The starting design is a helical minibinder of 87 residues, set against a ComF family protein from Campylobacter. The structures and binding effects described here all come from computation, and none has been measured.

Target sequence: MKCFNCEEFALLGFCDKCKENLKELSLSIRMLDKNFKVYSFYKYEQIKHLLYSKHHFYGYFVFNMLAKLSFKKFKHFFNPDIKINAIALDDKVENLLYSHSAILLRYLKSKNIKPVYGALHAQSNVKYSGQNMQFRQQNKRNYKLLKKINHPVILVDDVVTSGSSLLEAKELLEKNKIFVLFALVLADAKE

Starting binder sequence: SRQQARQLMKALIERIEKADPKEKGASVAEDAEDLFMMIRDMMPQTPALEQALDNADAALSRYKDDPVDPGNRQDLKDASQGVLDAL

Modelled complex:
């Protein structure tokens, strides 16, 4: 198989040189709201060609490697004394038999951080119409909270763009009396 | 798919056999770990496959400790064949 990054030979999608290059993180922070930070691990331009793999079988190995080199290292930056849940914006498994977001989540597991799978589900009811109020409602992801969450939350996604999905998920959790600490993503597409 | 998982397992077994363990042992171990994890996540689990994967994880742990040991290398190869046979 060819390396997903440089097309040299690789058994599971990354040659050793490209793995070494991906070990160097480009940590960045963006404020989506007064007290809501999004941390990203890579520059979007560095990994954007890899992120399309989520639509293919081989994306399992791509997201697993990216998560091992980034999300897994998060415990070096954050070691909380309180219980925290990590949840993805949507980790539903579909035709590919895996969820790229669930792969990111599992690498956050630590002493006090527990992934909770299947906690949020995005209901896609987007219609494109010209009315302002209907346009706002039609652009919402309509997240549903499917599990009881009893601890503060870290939100997880692969990429942040406008941040609208993260803000919508945060609003839903806060309506359910759940505190949202911050979000973690692989990359910020506004950079 | 099952066919893609079987093809990857065959390629892993060949790599365990042919790669220089001193130079490539860490890379082989990482590939084995990732492939066993993918099989756990994406393939239908039977008692035979679960046992084969448990055996493979144990062999992998010993291989990581000393990849140049011919016994550890043979154990990883045999355990990997066990996973392939159970797929």
């Amino acid at each position: 198989m060819k390396c997903f990054n440089c097309e040299e030979f690789a058994l599971l999608g990354f040659c050793d040189k490209c793995k070494e290059n991906l070990k160097e993180l480009s940590l960045s922070i963006r404020m989506l709201d007064k007290n809501f930070k999004v941390y990203s691990f890579y520059k979007y331009e560095q990994i954007k060609h890899l992120l399309y793999s989520k639509h293919h079988f081989y994306g399992y190995f791509v997201f697993n490697m990216l998560a091992k080199l980034s999300f897994k290292k998060f415990k070096h930056f954050f070691n909380p004394d309180i219980k925290i849940n990590a949840i993805a914006l949507d980790d539903k498994v579909e035709n590919l038999l895996y969820s790229h977001s669930a792969i990111l989540l599992r690498y956050l597991k630590s002493k006090n951080i527990k992934p909770v799978y299947g906690a949020l589900h995005a209901q896609s009811n987007v219609k494109y119409s010209g009315q302002n109020m209907q346009f706002r409602q039609q652009n919402k992801r309509n997240y549903k909270l499917l599990k009881k969450i009893n601890h503060p939350v870290i939100l997880v996604d692969d990429v942040v763009t406008s941040g609208s999905s993260l803000l919508e998920a945060k609003e839903l959790l806060e309506k359910n009396k759940i505190f949202v600490l911050f979000a973690l993503v692989l990359a910020d597409a506004k950079e | 798919s099952r066919q893609q998982a079987r093809q990857l397992m065959k390629a892993l077994i060949e790599r365990i056999e042919k790669a220089d363990p001193k130079e490539k042992g860490a890379s082989v171990a990482e590939d084995a770990e990732d492939l066993f994890m993918m099989i756990r996540d994406m393939m239908p689990q039977t008692p035979a496959l679960e046992q084969a994967l448990d055996n493979a994880d144990a062999a992998l742990s010993r291989y990581k400790d000393d990849p140049v040991d011919p016994g550890n290398r043979q154990d990883l190869k045999d355990a990997s064949q066990g996973v392939l046979d159970a797929l």

The binder meets the target with its first two helices. On helix 1, Gln4, Leu8 and Leu12 lie against a hydrophobic patch formed by the target's Leu11, Leu12, Phe57 and Phe61. Helix 2 supplies the acids Glu30, Asp31, Asp34 and Asp41, which pair with the target's Lys19, Lys68 and Arg106. It also carries Met37, Met38 and Met42, which sit around the target's Tyr60. Each trial is compared with the baseline, meaning the best design up to that point.

## Trial 1: Gln4Tyr

With Gln4Tyr in helix 1, predicted binding is essentially unchanged. The tyrosine rests against the target's Phe57, as the glutamine does, while the binder's Met38 loses touch with that ring. An aromatic partner for Phe57 seems to bring no net gain, and the baseline keeps Gln4.

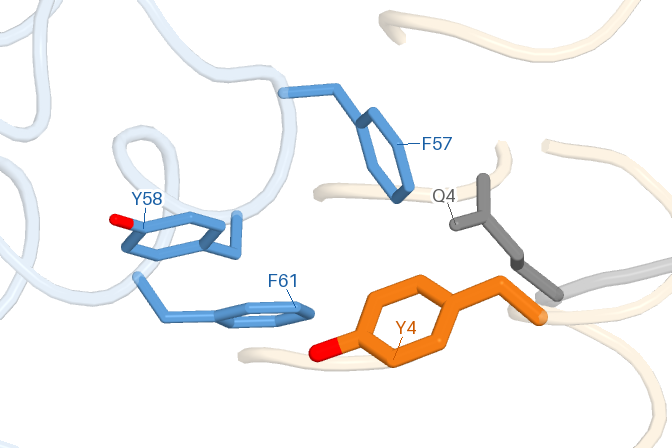
Gln4Tyr near the target's Phe57, Tyr58 and Phe61, with the old side chain in gray, the new one in orange and target residues in blue. In every panel, a dashed line is a polar contact in that particular model; only those that persist from model to model count as bonds in the text.

## Trial 2: Glu30Phe

Glu30Phe, in helix 2, is expected to hurt a great deal. The glutamate forms salt bridges with the target's Lys19 and Lys68, whereas phenylalanine only leans against Lys68. A neutral ring cannot replace that charge pairing, which probably explains the loss. Glu30 stays.

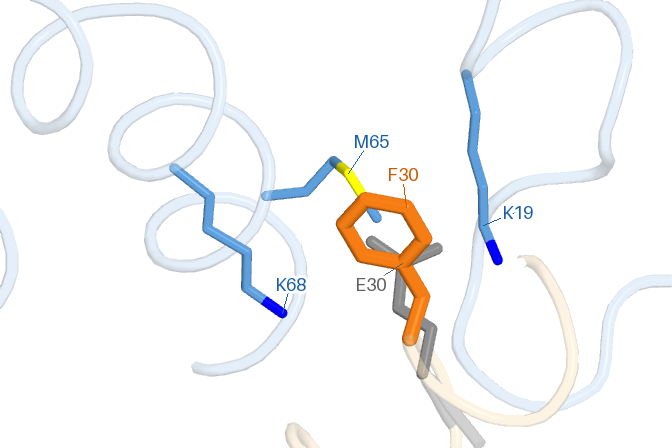
Glu30Phe beside the target's Lys19, Met65 and Lys68.

## Trial 3: Met37Gly

Met37Gly reduces predicted binding. In helix 2, the methionine lies along the target's Arg106 and makes a backbone hydrogen bond to Tyr60, but glycine merely grazes Tyr60. The lost packing is a likely cause, perhaps compounded by glycine's low helix propensity, and the substitution is dropped.

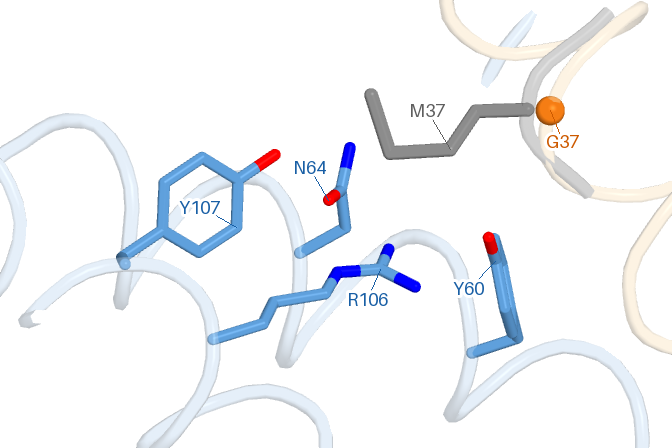
Met37Gly with the target's Tyr60, Asn64, Arg106 and Tyr107.

## Trial 4: Arg15Met and Asp41Met

Together, Arg15Met and Asp41Met are predicted to be very harmful. The complex cannot be modelled reliably, so the new contacts are unknown. In the baseline, Arg15 only brushes the target's Leu11, while Asp41 sits against Tyr60, hydrogen bonds to it and forms a salt bridge with Arg106. That makes the loss of aspartate the stronger suspect, though the pair cannot be separated. Neither substitution is kept.

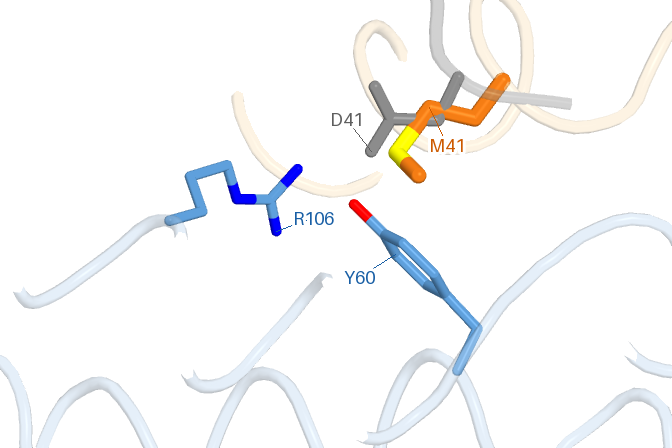
Asp41Met next to the target's Tyr60 and Arg106.

## Trial 5: Gln4Phe and Glu30Ser

Predicted binding is reduced when Gln4Phe is combined with Glu30Ser. The binder's Phe4 leaves the target's Phe57 for Met1, which Leu8 now also meets, and the binder's Met38 loses Phe57 too. Ser30 is short and uncharged, and hardly reaches the target's Lys19 and Lys68. Losing those salt bridges fits trial 2, but the shift at position 4 may contribute. The baseline stands.

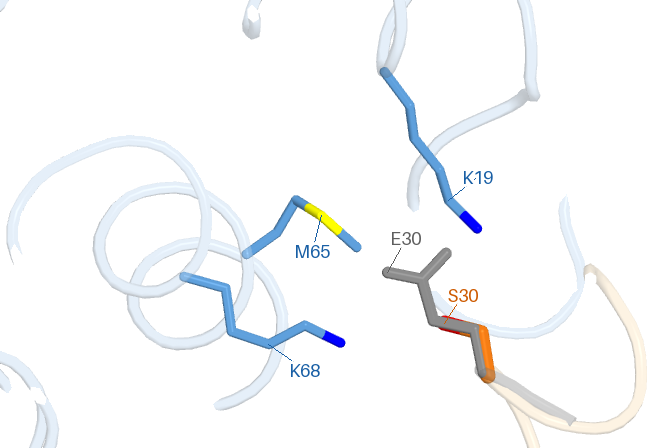
Glu30Ser with the target's Lys19, Met65 and Lys68.

## Trial 6: Met38Ser and Asp41Trp

Met38Ser plus Asp41Trp is expected to hurt severely, and no trustworthy binding arrangement emerges. In the baseline, Met38 nestles among the target's Phe57, Tyr60 and Phe61. The pair shrinks that side chain and also puts a bulky ring in place of the acid that holds Tyr60 and Arg106. Blame cannot be assigned to either substitution alone, and both are discarded.

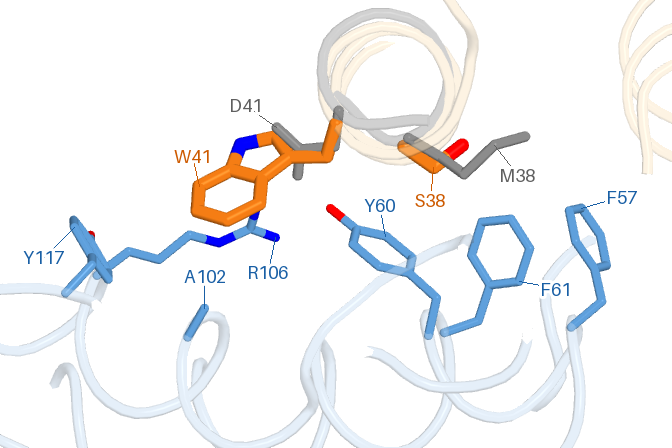
Met38Ser and Asp41Trp, with target residues including Phe57, Tyr60, Phe61 and Arg106.

## Trial 7: Arg15Ser and Asp41Thr

The combination of Arg15Ser and Asp41Thr is predicted to be harmful. Ser15 has no consistent contact with the target. Thr41 still lies against the target's Tyr60 but no longer hydrogen bonds to it, and the salt bridge with Arg106 becomes a hydrogen bond. A small polar residue may be only a partial substitute for aspartate here. The pair is not carried forward.

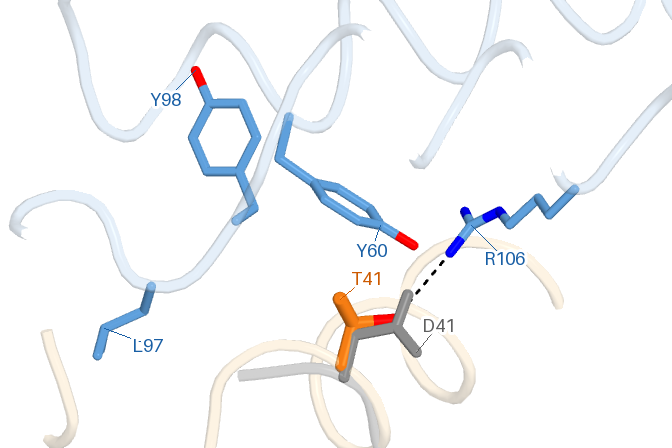
Asp41Thr among the target's Tyr60, Leu97, Tyr98 and Arg106.

## Trial 8: Ser27Asn

Ser27Asn is predicted to be harmless, with no clear benefit. Both side chains make only glancing contact with the target's Asp16, so this spot on helix 2 appears peripheral. Ser27 remains.

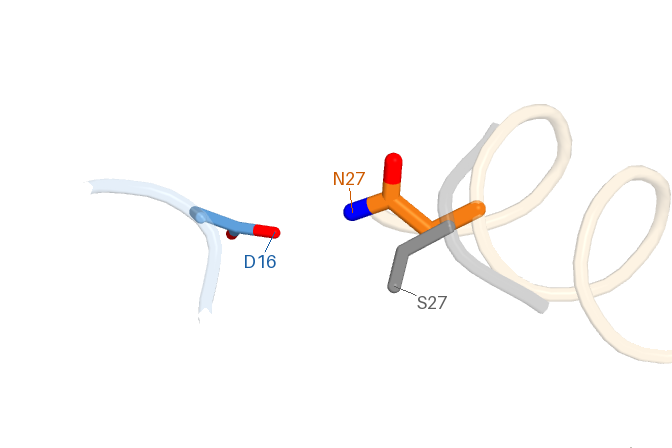
Ser27Asn near the target's Asp16.

## Trial 9: Leu35Phe

Leu35Phe leaves predicted binding sharply reduced. The leucine in helix 2 scarcely reaches the target's Leu12 and Phe61, and phenylalanine presses against both. However, the binder's Leu8 loses the target's Leu12, and the binder's Leu12 and Asp31 lose the target's Leu11. The ring probably makes its own contacts by crowding out its neighbors, and it is rejected.

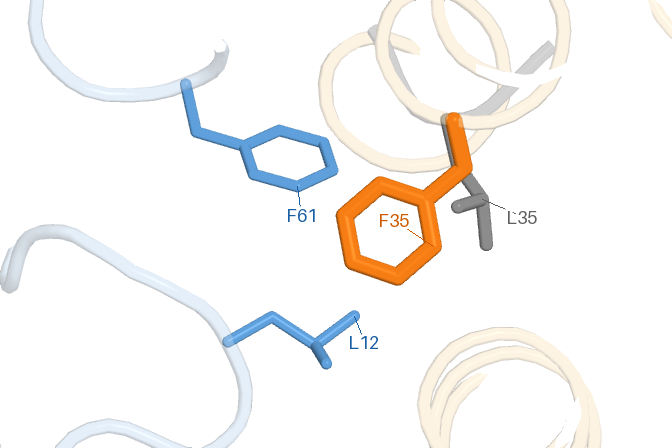
Leu35Phe with the target's Leu12 and Phe61.

## Trial 10: Gln4Asn and Arg15Tyr

Gln4Asn and Arg15Tyr, both in helix 1, are together expected to help. Asn4 keeps the contact with the target's Phe57, and Tyr15 touches Leu11 as lightly as the arginine does. These nearly identical contacts do not explain the gain or show which substitution provides it. Both enter the new baseline.

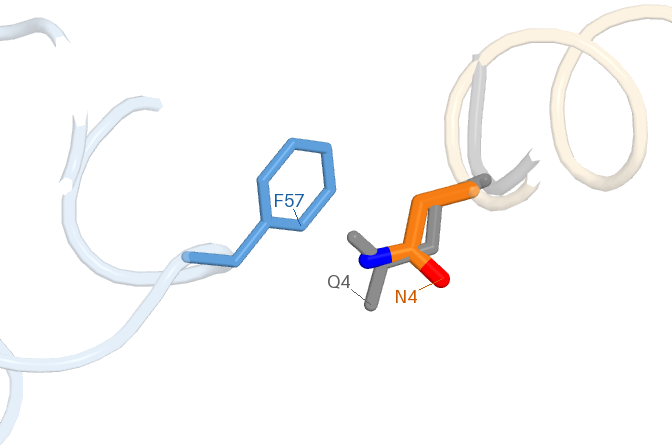
Gln4Asn beside the target's Phe57.

## Trial 11: Asp31Leu and Met42Leu

Asp31Leu with Met42Leu is predicted to be strongly harmful. Leu42 keeps methionine's contacts with the target's Phe57, Tyr60, Leu97 and Tyr98. Leu31 retains the target's Leu12 but gives up Leu11 and the salt bridge to Lys19.

Elsewhere, the binder's Leu12 loses the target's Leu11, and salt bridges from the binder's Lys24 and Glu30 to the target's Asp16 and Lys68, respectively, disappear. The binder's Asp34 and Leu35 do gain contact with the target's Phe61. The losses cluster toward position 31, which suggests it is the source without proving it. Neither substitution is adopted.

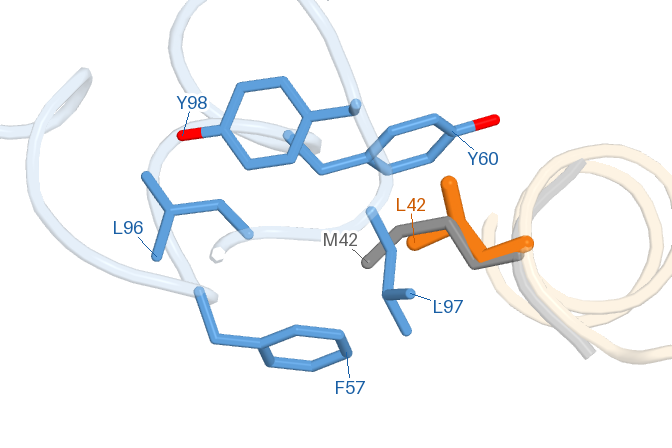
Met42Leu among the target's Phe57, Tyr60, Leu96, Leu97 and Tyr98.

## Trial 12: Leu35Ile and Glu50Lys

Predicted binding is improved by Leu35Ile together with Glu50Lys. Ile35 settles against the target's Leu12 and Phe61 without the loss of neighboring hydrophobic contacts seen with phenylalanine. The binder's Asp34 also reaches Phe61, although Asp31 loses its salt bridge to the target's Lys19.

Position 50, in helix 3, makes no lasting target contact with either side chain. A better fit at position 35 is therefore the simpler explanation, but an indirect effect of the charge reversal remains possible. Both substitutions join the baseline.

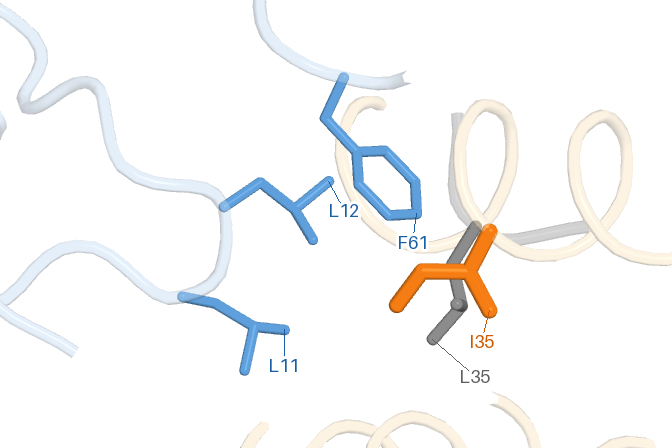
Leu35Ile with the target's Leu11, Leu12 and Phe61.

## Trial 13: Leu8Gln and Asp41Glu

Pairing Leu8Gln with Asp41Glu is expected to hurt badly. Glu41 reproduces aspartate's interactions with the target's Tyr60 and Arg106. Gln8 keeps the target's Phe61 but loses Phe57, which Leu8 reaches in this baseline, and the binder's Leu12 and Asp31 both come away from the target's Leu11. A polar amide in the hydrophobic patch looks like the problem, though the longer acid could also shift the fit. The baseline is retained.

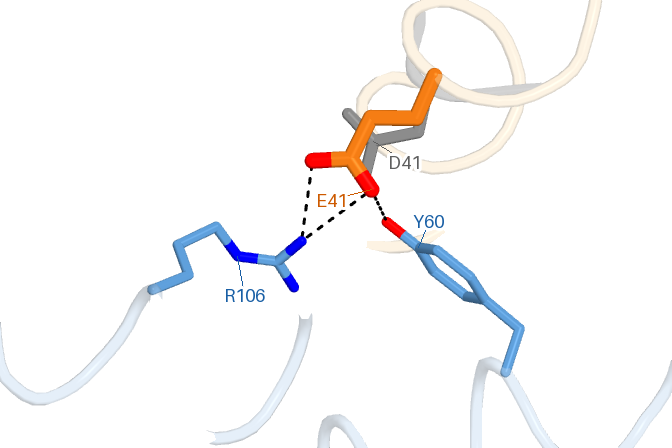
Asp41Glu with the target's Tyr60 and Arg106.

## Trial 14: Met38Gly

Met38Gly is predicted to be helpful. Glycine gives up methionine's packing with the target's Phe57, Tyr60 and Phe61, staying only faintly in touch with the last two. Around it, the binder's Met42 gains Phe61, Ile35 trades Phe61 for the target's Leu11, and Asp34 loses Phe61.

Removing the side chain may let helix 2 seat more comfortably against the aromatic cluster. It also suggests that the tryptophan, more than the shrinking of position 38, is the trouble in trial 6, although serine is never tested alone. Gly38 becomes part of the baseline.

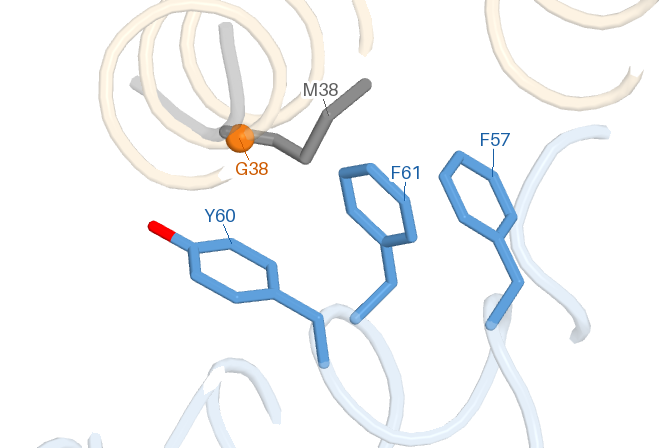
Met38Gly facing the target's Phe57, Tyr60 and Phe61.

## Trial 15: Asn4Leu and Asp34Phe

With Asn4Leu and Asp34Phe, predicted binding is reduced. Leu4 maintains contact with the target's Phe57. Phe34 spreads across the target's Leu12, Phe61, Asn64 and Met65, but forfeits aspartate's hydrogen bond to Asn64 and salt bridge to Lys68. The binder's Met37 regains its backbone hydrogen bond to the target's Tyr60, while Leu8 and Met42 lose the target's Leu12 and Phe61, respectively. The added packing probably fails to repay the lost polar bonds, though Leu4 may share the blame. Both substitutions are set aside.

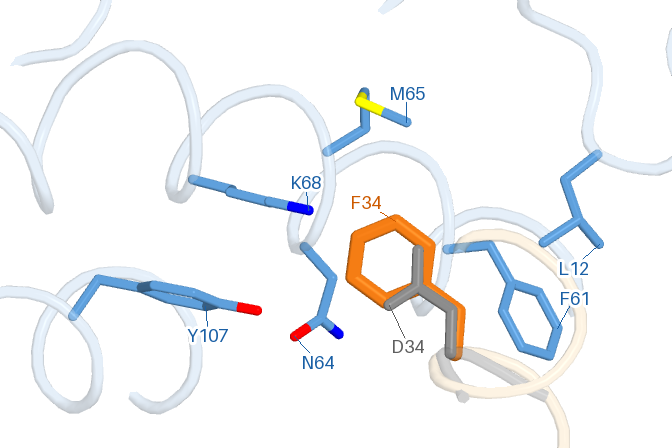
Asp34Phe, with target residues including Leu12, Phe61, Asn64, Met65 and Lys68.

## The final design

The best design comes from trial 14 and carries Gln4Asn, Arg15Tyr, Leu35Ile, Met38Gly and Glu50Lys. Its predicted binding is greatly improved over the start, and its interface is modelled with confidence.

Final binder sequence: SRQNARQLMKALIEYIEKADPKEKGASVAEDAEDIFMGIRDMMPQTPALKQALDNADAALSRYKDDPVDPGNRQDLKDASQGVLDAL

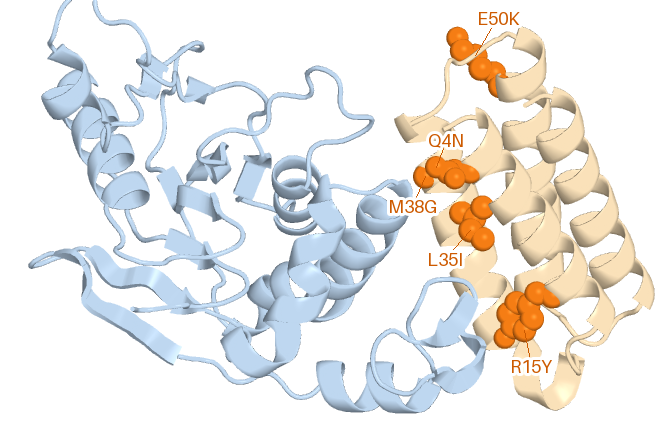
The whole final complex, with the target in pale blue, the binder in pale orange and the side chains that differ from the start as orange spheres.

## What this target wants

The predictions favor acids facing the target's basic residues. The clearest case is the binder's Glu30, paired with Lys19 and Lys68. Asp34 at the target's Asn64 and Lys68, Asp41 at Tyr60 and Arg106, and Asp31 beside Leu11 and Leu12 also look worth keeping, though they are only changed in paired substitutions.

For the hydrophobic surface, the predictions favor moderately sized nonpolar side chains. In the final model, the binder's Leu8, Leu12, Tyr15 and Ile35 cover the target's Phe9, Leu11, Leu12 and Phe61. The binder's Met37 lies along the target's Arg106, and Met42 spans Phe57, Tyr60, Phe61, Leu97 and Tyr98, with Asn4 at the edge by Phe57. Glycine is favored over methionine at position 38 but not at 37.

The predictions argue against replacing the interface acids with hydrophobic residues, putting a large ring at position 35 and, less certainly, making position 8 polar. A side chain that adds contacts of its own can still lower predicted binding if its neighbors lose theirs.